Side-chain substitutions in a minibinder against aminodeoxychorismate synthase component 2

The starting design is a 64-residue minibinder that lays its third strand and its helix against a bacterial target, aminodeoxychorismate synthase component 2. All structures here are computed, and every change in binding is a prediction rather than a measurement.

Target sequence: MLLIIDNYDSFTYNLVEYLRVLGEEIEVVRNDAPVSSVEPGRYRGIVLSPGPSGPENSGITLDVIEKASGTPLLGVCLGMQAMVYAFGGRVARAARVMHGKVDRVRHSGDALFRGVPEEFDAVRYHSLAAMENSLPDCLEVTARASDGEIMAVRHRTRRAWGVQFHPESYLTEHGLTILGNFIGGCI

Starting binder sequence: KTYRLQLELTPTKDKDGNDMYLVRMIIFDENGEVKFRVQWPDPPPDEEEILKIARHGLRVIKYL

Computed backbone of the complex, before any changes:
């Protein structure tokens, strides 16, 4: 069973459907639920959904990241930004605001991208981005867009991954493969 | 196994009054049971975008 923290995103239930197709049972908890109701050890992994606002206003998402130190995490869009913020990085306005725009992404061969071509198209829906000059040492960049923006990170010692793009969109190539790599590897 | 791929386009508007569609893709099995359902708000899709959605549906079926 996976837990999804829903940051009130219009795409959260697409993410649920994709994870179910990959064979997972899903529990959804909204980010305004009590953090005491979340027991990370009950789940194979936790997915942090996209959402509006910045990571500092993501409800219990930051608390879940801290509480789930032993549980695999995948942050999507806002969820990645919340991970960067929780580990001490800065998230600020992106150089280019993206509203459903397809862009070429290049990855570095991280296990999350196993079986994914080195370059692939992905959809970007974000006005905020992780600031590279403040990225904490515990996080490694694993993918970038054509404009150099950080598109994926991983934690060097925790089983925690983040993607800025939307693997739950038909506009993102290999999104099911990427999600399957998280589930199958608990990489 | 036999699947039916259904594409639903429901006209709507964005916040600025521009024409949009709620685009829903649904996959049914041969018993009529829903196996996959997703939706996006989208500008009116052209023929090439409709083909992309259909190709995506075929990819999802491989996991069913």
């Amino acid at each position: 069973m996976l837990l999804i923290i829903d940051n009130y995103d219009s795409f959260t239930y697409n993410l649920v459907e994709y994870l179910r197709v990959l064979g997972e049972e899903i529990e959804v908890v909204r980010n305004d639920a009590p953090v005491s109701s979340v027991e990370p050890g009950r789940y194979r992994g936790i997915v942090l959904s996209p959402g509006p606002s910045g990571p500092e206003n993501s409800g219990i998402t930051l608390d879940v990241i801290e509480k789930a130190s032993g549980t695999p995490l995948l942050g999507v869009c806002l969820g990645m930004q919340a991970m960067v913020y929780a580990f001490g990085g800065r998230v600020a306005r992106a150089a280019r605001v993206m509203h459903g725009k397809v862009d070429r992404v290049r990855h570095s061969g991280d296990a999350l991208f196993r079986g994914v071509p080195e370059e692939f198209d992905a959809v970007r829906y974000h006005s905020l981005a992780a600031m590279e000059n403040s990225l904490p040492d515990c996080l490694e960049v694993t993918a970038r867009a054509s404009d150099g923006e950080i598109m994926a990170v991983r934690h060097r010692t925790r089983r925690a991954w983040g993607v800025q793009f939307h693997p739950e969109s038909y506009l993102t190539e290999h999104g099911l493969t990427i999600l399957g790599n998280f589930i199958g590897g608990c990489i | 196994k036999t699947y039916r791929l259904q594409l639903e386009l429901t006209p709507t508007k964005d916040k600025d009054g521009n024409d949009m569609y709620l685009v829903r893709m649904i996959i049914f099995d041969e018993n009529g049971e829903v196996k996959f359902r997703v939706q996006w708000p989208d500008p009116p899709p052209d023929e090439e975008e409709i083909l992309k959605i259909a190709r995506h549906g075929l990819r999802v079926i491989k996991y069913l």

Along the binder's strand, R37 and Q39 make backbone hydrogen bonds to target E17 and N14. Binder F36 and V38 rest on the target helix carrying those residues, while W40, P41 and D42 meet neighbouring loops. From the binder's helix, E49, I53 and H56 gather around target Y170, and V60, Y63 and L64 cover target V21.

The first variant carries R37H, in the third strand, and its modelled interaction is far weaker than that of the start. The arginine makes a backbone hydrogen bond to target E17; with histidine, the binder cannot be placed reliably. Histidine has the same backbone groups, so that bond alone does not explain the loss. The start remains the current lead.

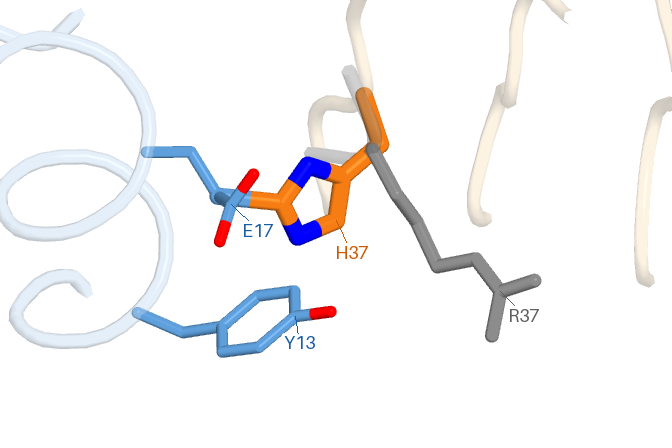
Binder R37H beside target Y13 and E17, with the old side chain gray, the new one orange and target residues blue. These views use one predicted model apiece and draw its polar contacts as dashes; the description keeps to bonds found in a majority of the models.

Pairing F36D in the strand with H56R in the helix gives a variant that underperforms in silico. In the current lead, F36 lies against target E17, Y18 and V21, while H56 hydrogen-bonds to target Y18 and touches Y170. The variant has no dependable pose. Putting charged groups in place of two packed rings is plausibly costly, but the blame cannot be divided. Neither substitution is kept.

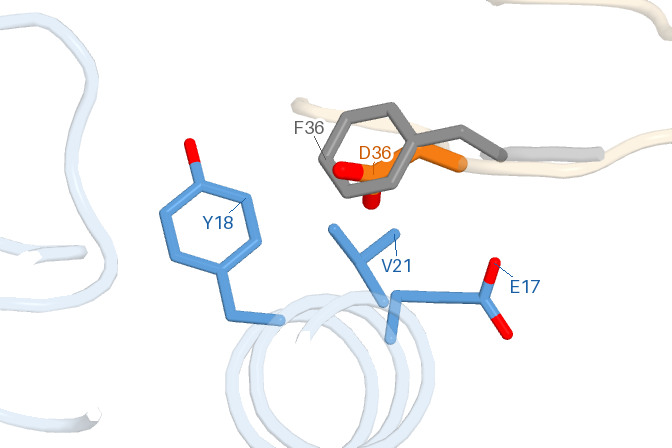
Binder F36D with target E17, Y18 and V21, the variant overlaid on the earlier design's pose.

With D42Y in the strand and R59K in the helix, the modelled interaction gets stronger. Binder D42 hydrogen-bonds to target Y170, whereas the tyrosine lightly brushes Y170 and L171. Binder R59 grazes target H174 and T177, and the lysine holds no lasting contact. An aromatic ring may suit this partly hydrophobic loop better than a carboxylate, although neither substitution is tested alone. Both enter the current lead.

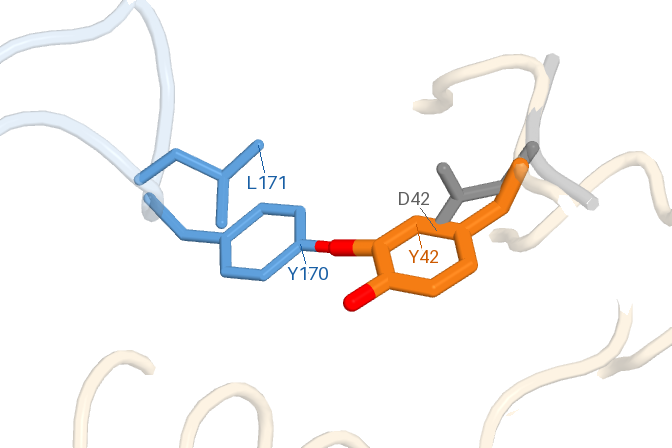
Binder D42Y next to target Y170 and L171.

L64V, at the binder's C terminus, leaves the modelled interaction about the same. The leucine by now only skims target V21. Valine sits more closely against it, but binder V60 loses its own packing there, so one contact may simply offset the other. L64 stays.

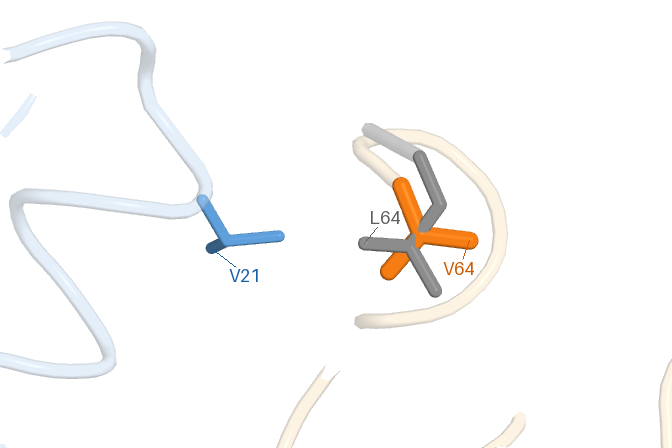
Binder L64V next to target V21.

The strand substitution Q39A performs on a par with the current lead in silico. Alanine gives up the glutamine's contact with target F11 but retains the backbone hydrogen bond to N14, which suggests that the main chain does the useful work here. The substitution is not carried forward.

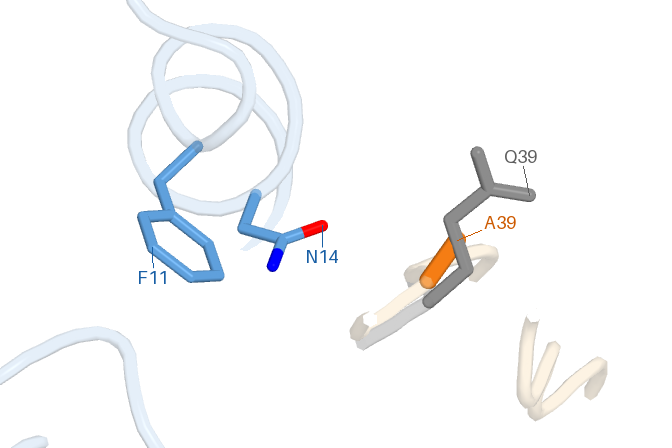
Binder Q39A with target F11 and N14.

One position earlier, V38A outperforms the current lead in silico. Valine presses against target N14, E17 and Y18, while alanine hardly reaches N14 and Y18. Elsewhere, binder Y42 gains a hydrogen bond to target S169, and binder E49 gains packing and a hydrogen bond with target Y170. The smaller side chain may let the binder settle closer to that loop. This variant becomes the current lead.

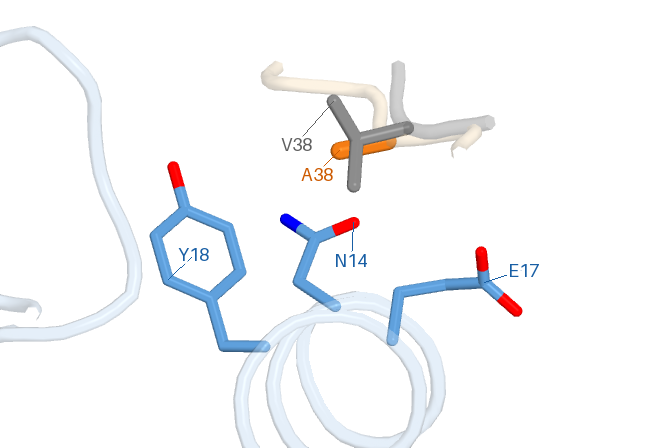
Binder V38A facing target N14, E17 and Y18.

In the binder's second strand, V23A makes no appreciable difference to the modelled interaction. Valine contacts target Y170, and alanine does not do so consistently. Binder Y42 loses its hold on target S169 and L171, and binder E49 its packing on Y170, while binder K52 comes to rest on Y170. The contacts do not make clear why these losses cost so little. V23 is retained.

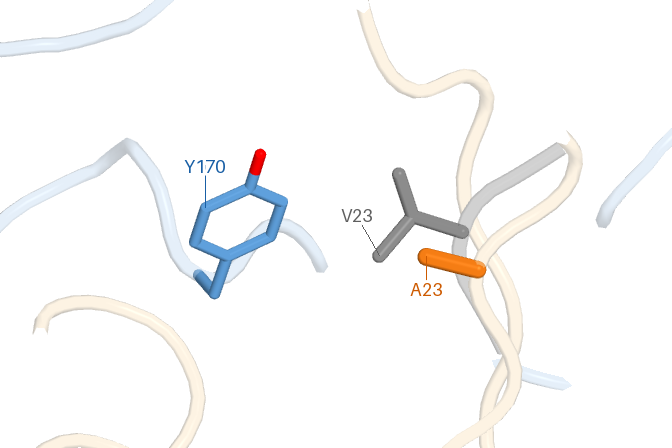
Binder V23A near target Y170.

A variant combining A38N in the strand with E49W in the helix underperforms by a wide margin in silico. Unlike alanine, the asparagine hydrogen-bonds to target N14 and packs against N14 and Y170. The tryptophan keeps the glutamate's contact with target L171 and reaches V102, but abandons Y170. The binder shifts: its M25 meets target Y170, its R37 loses the backbone bond to E17, and its W40 loses Y18 and a hydrogen bond to the backbone of E168. Added bulk at either site could be displacing these anchors, and neither substitution is kept.

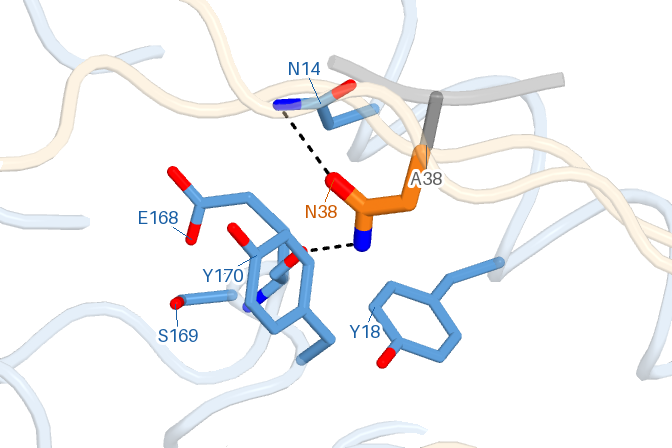
Binder A38N among target N14, Y18, E168, S169 and Y170.

The modelled interaction gets weaker when D14H, in the binder's first strand, accompanies E49M. Binder D14 has only a glancing contact with target H99, which the histidine does not maintain. Binder E49 hydrogen-bonds to target Y170 and lies against Y170 and L171; methionine merely grazes Y170, although binder K52 now packs there. The lost hydrogen bond is a reasonable suspect, but D14H may contribute. The current lead stands.

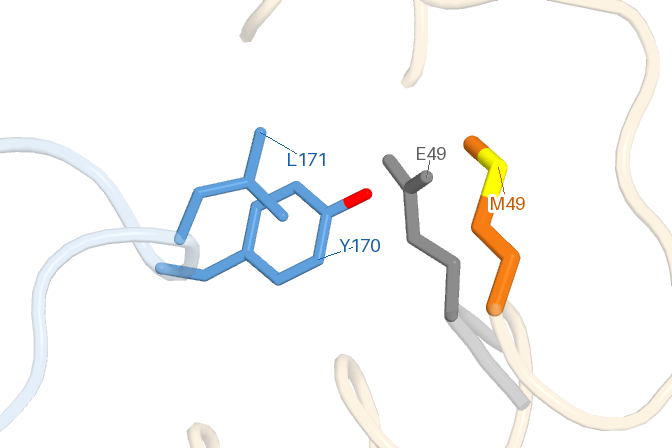
Binder E49M beside target Y170 and L171.

V60I, late in the binder's helix, strengthens the modelled interaction. Valine scarcely reaches target V21 and L176, whereas isoleucine, one carbon larger, rests on L176. It probably fills this hydrophobic patch more completely, and it joins the current lead.

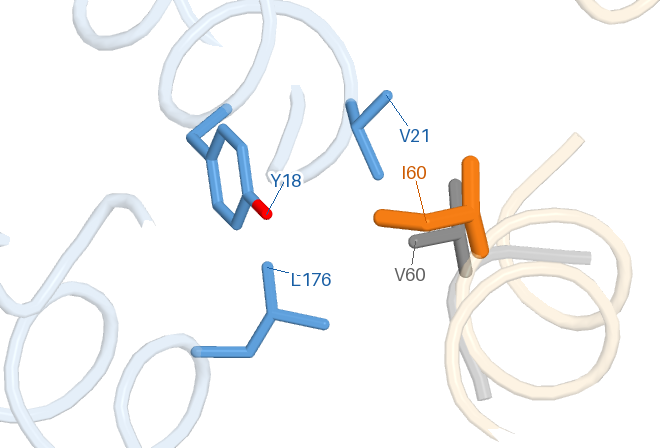
Binder V60I with target Y18, V21 and L176.

A helical turn back, H56I underperforms heavily in silico. Histidine lies against target Y18 and Y170 and hydrogen-bonds to Y18. Isoleucine keeps only the Y170 contact, and binder Y42 also loses its packing on target V123. A compact ring that can hydrogen-bond appears to suit these two tyrosines, a reading consistent with the earlier variant containing H56R. H56 stays.

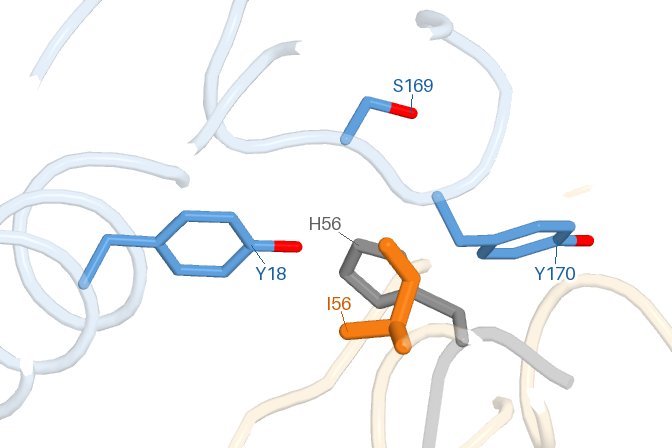
Binder H56I with target Y18, S169 and Y170.

Adding a hydroxyl to the strand through F36Y makes the modelled interaction far weaker. Both rings contact target E17, Y18 and V21, so the visible differences lie elsewhere. Binder W40 loses its packing on target Y18 and S169 and its hydrogen bond to the E168 backbone. A new hydrogen bond from binder Y42 to target Y170 and packing of binder I60 on Y18 do not compensate. Position 36 seems to prefer a nonpolar ring, perhaps because accommodating a polar group unseats W40. F36 is retained.

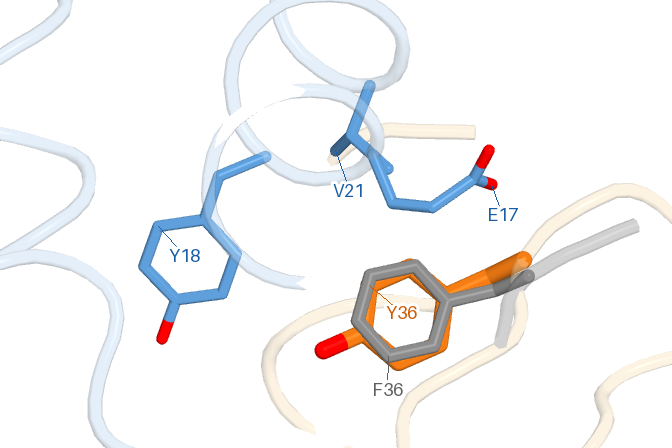
Binder F36Y against target E17, Y18 and V21.

The Q39L variant comes out about level with the current lead in silico. Leucine makes the same backbone hydrogen bond to target N14 as glutamine, as alanine also does, so side-chain identity appears to matter little at this strand position. The current lead keeps Q39.

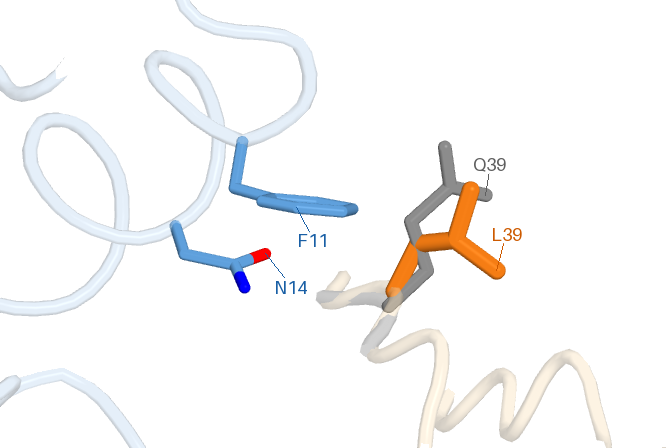
Binder Q39L with target F11 and N14.

Further along the strand, P41N outperforms the current lead in silico. Proline sits against target F11, while asparagine only brushes F11 and Y125, so the contacts do not explain the gain. Releasing proline's constraint on the backbone might help the neighbouring W40 and Y42 to settle. N41 is carried forward.

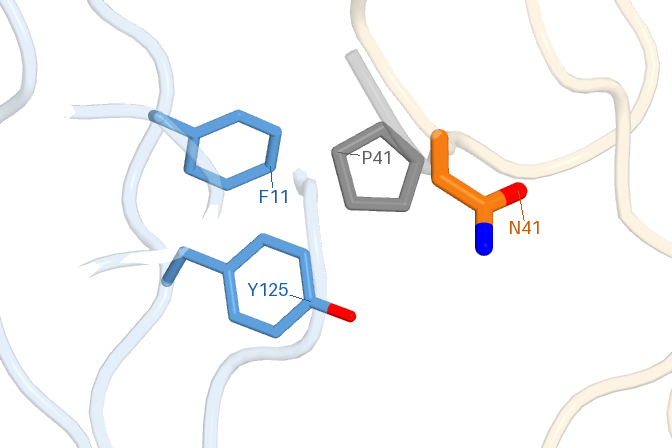
Binder P41N near target F11 and Y125.

With M20V, in the binder's second strand, the modelled interaction is essentially unchanged. Methionine makes a faint contact with target Y125 and valine has no persistent one, suggesting a position peripheral to the interface. M20 stays.

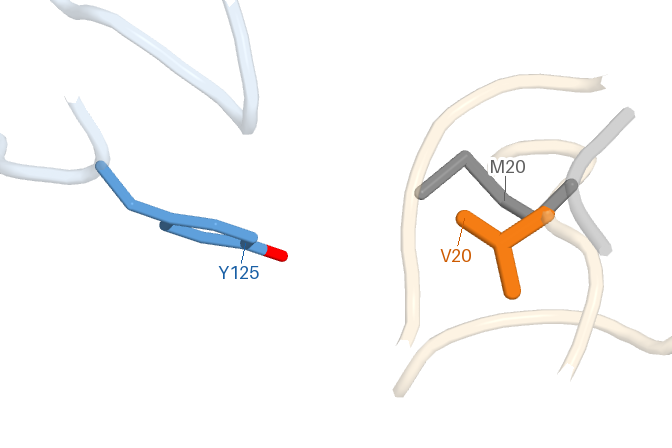
Binder M20V near target Y125.

The best design overall carries V38A, P41N, D42Y, R59K and V60I. It far outperforms the start in silico, and its interface is predicted with confidence.

Final binder sequence: KTYRLQLELTPTKDKDGNDMYLVRMIIFDENGEVKFRAQWNYPPPDEEEILKIARHGLKIIKYL

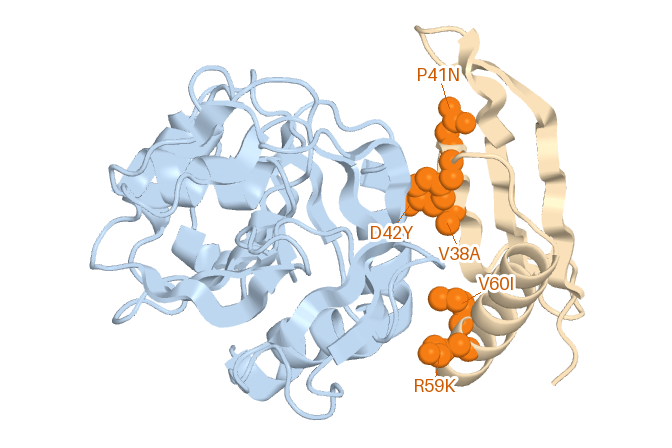
The final complex, with the target pale blue, the binder pale orange and side chains that differ from the start as orange spheres.

Against this target, the predictions favor a binder strand whose backbone hydrogen-bonds to target E17 and N14 from positions 37 and 39. Arginine is preferred to histidine at 37, while 39 accepts glutamine, alanine or leucine. Aromatic residues supply much of the strand's packing: F36 on the target helix, W40 on target Y18, S169 and Y170 with a hydrogen bond to the E168 backbone, and Y42 on target G100, V123, Y125, Y170 and L171 with a hydrogen bond to S169. Between them, a small residue is favored at 38, and asparagine over proline at 41.

On the binder's helix, the predictions favor histidine at 56 for target Y18 and Y170, glutamate at 49 beside L171, and isoleucine at 60 for Y18, V21 and L176. Binder I53 covers target Y170, while K59 and Y63 close around L176. The changes to avoid are a polar group at 36, histidine at 37, loss of the histidine at 56 and, on the evidence of paired substitutions only, enlarging A38 to asparagine or replacing E49. Extra contacts are not expected to help binding if they come at the cost of dislodging W40.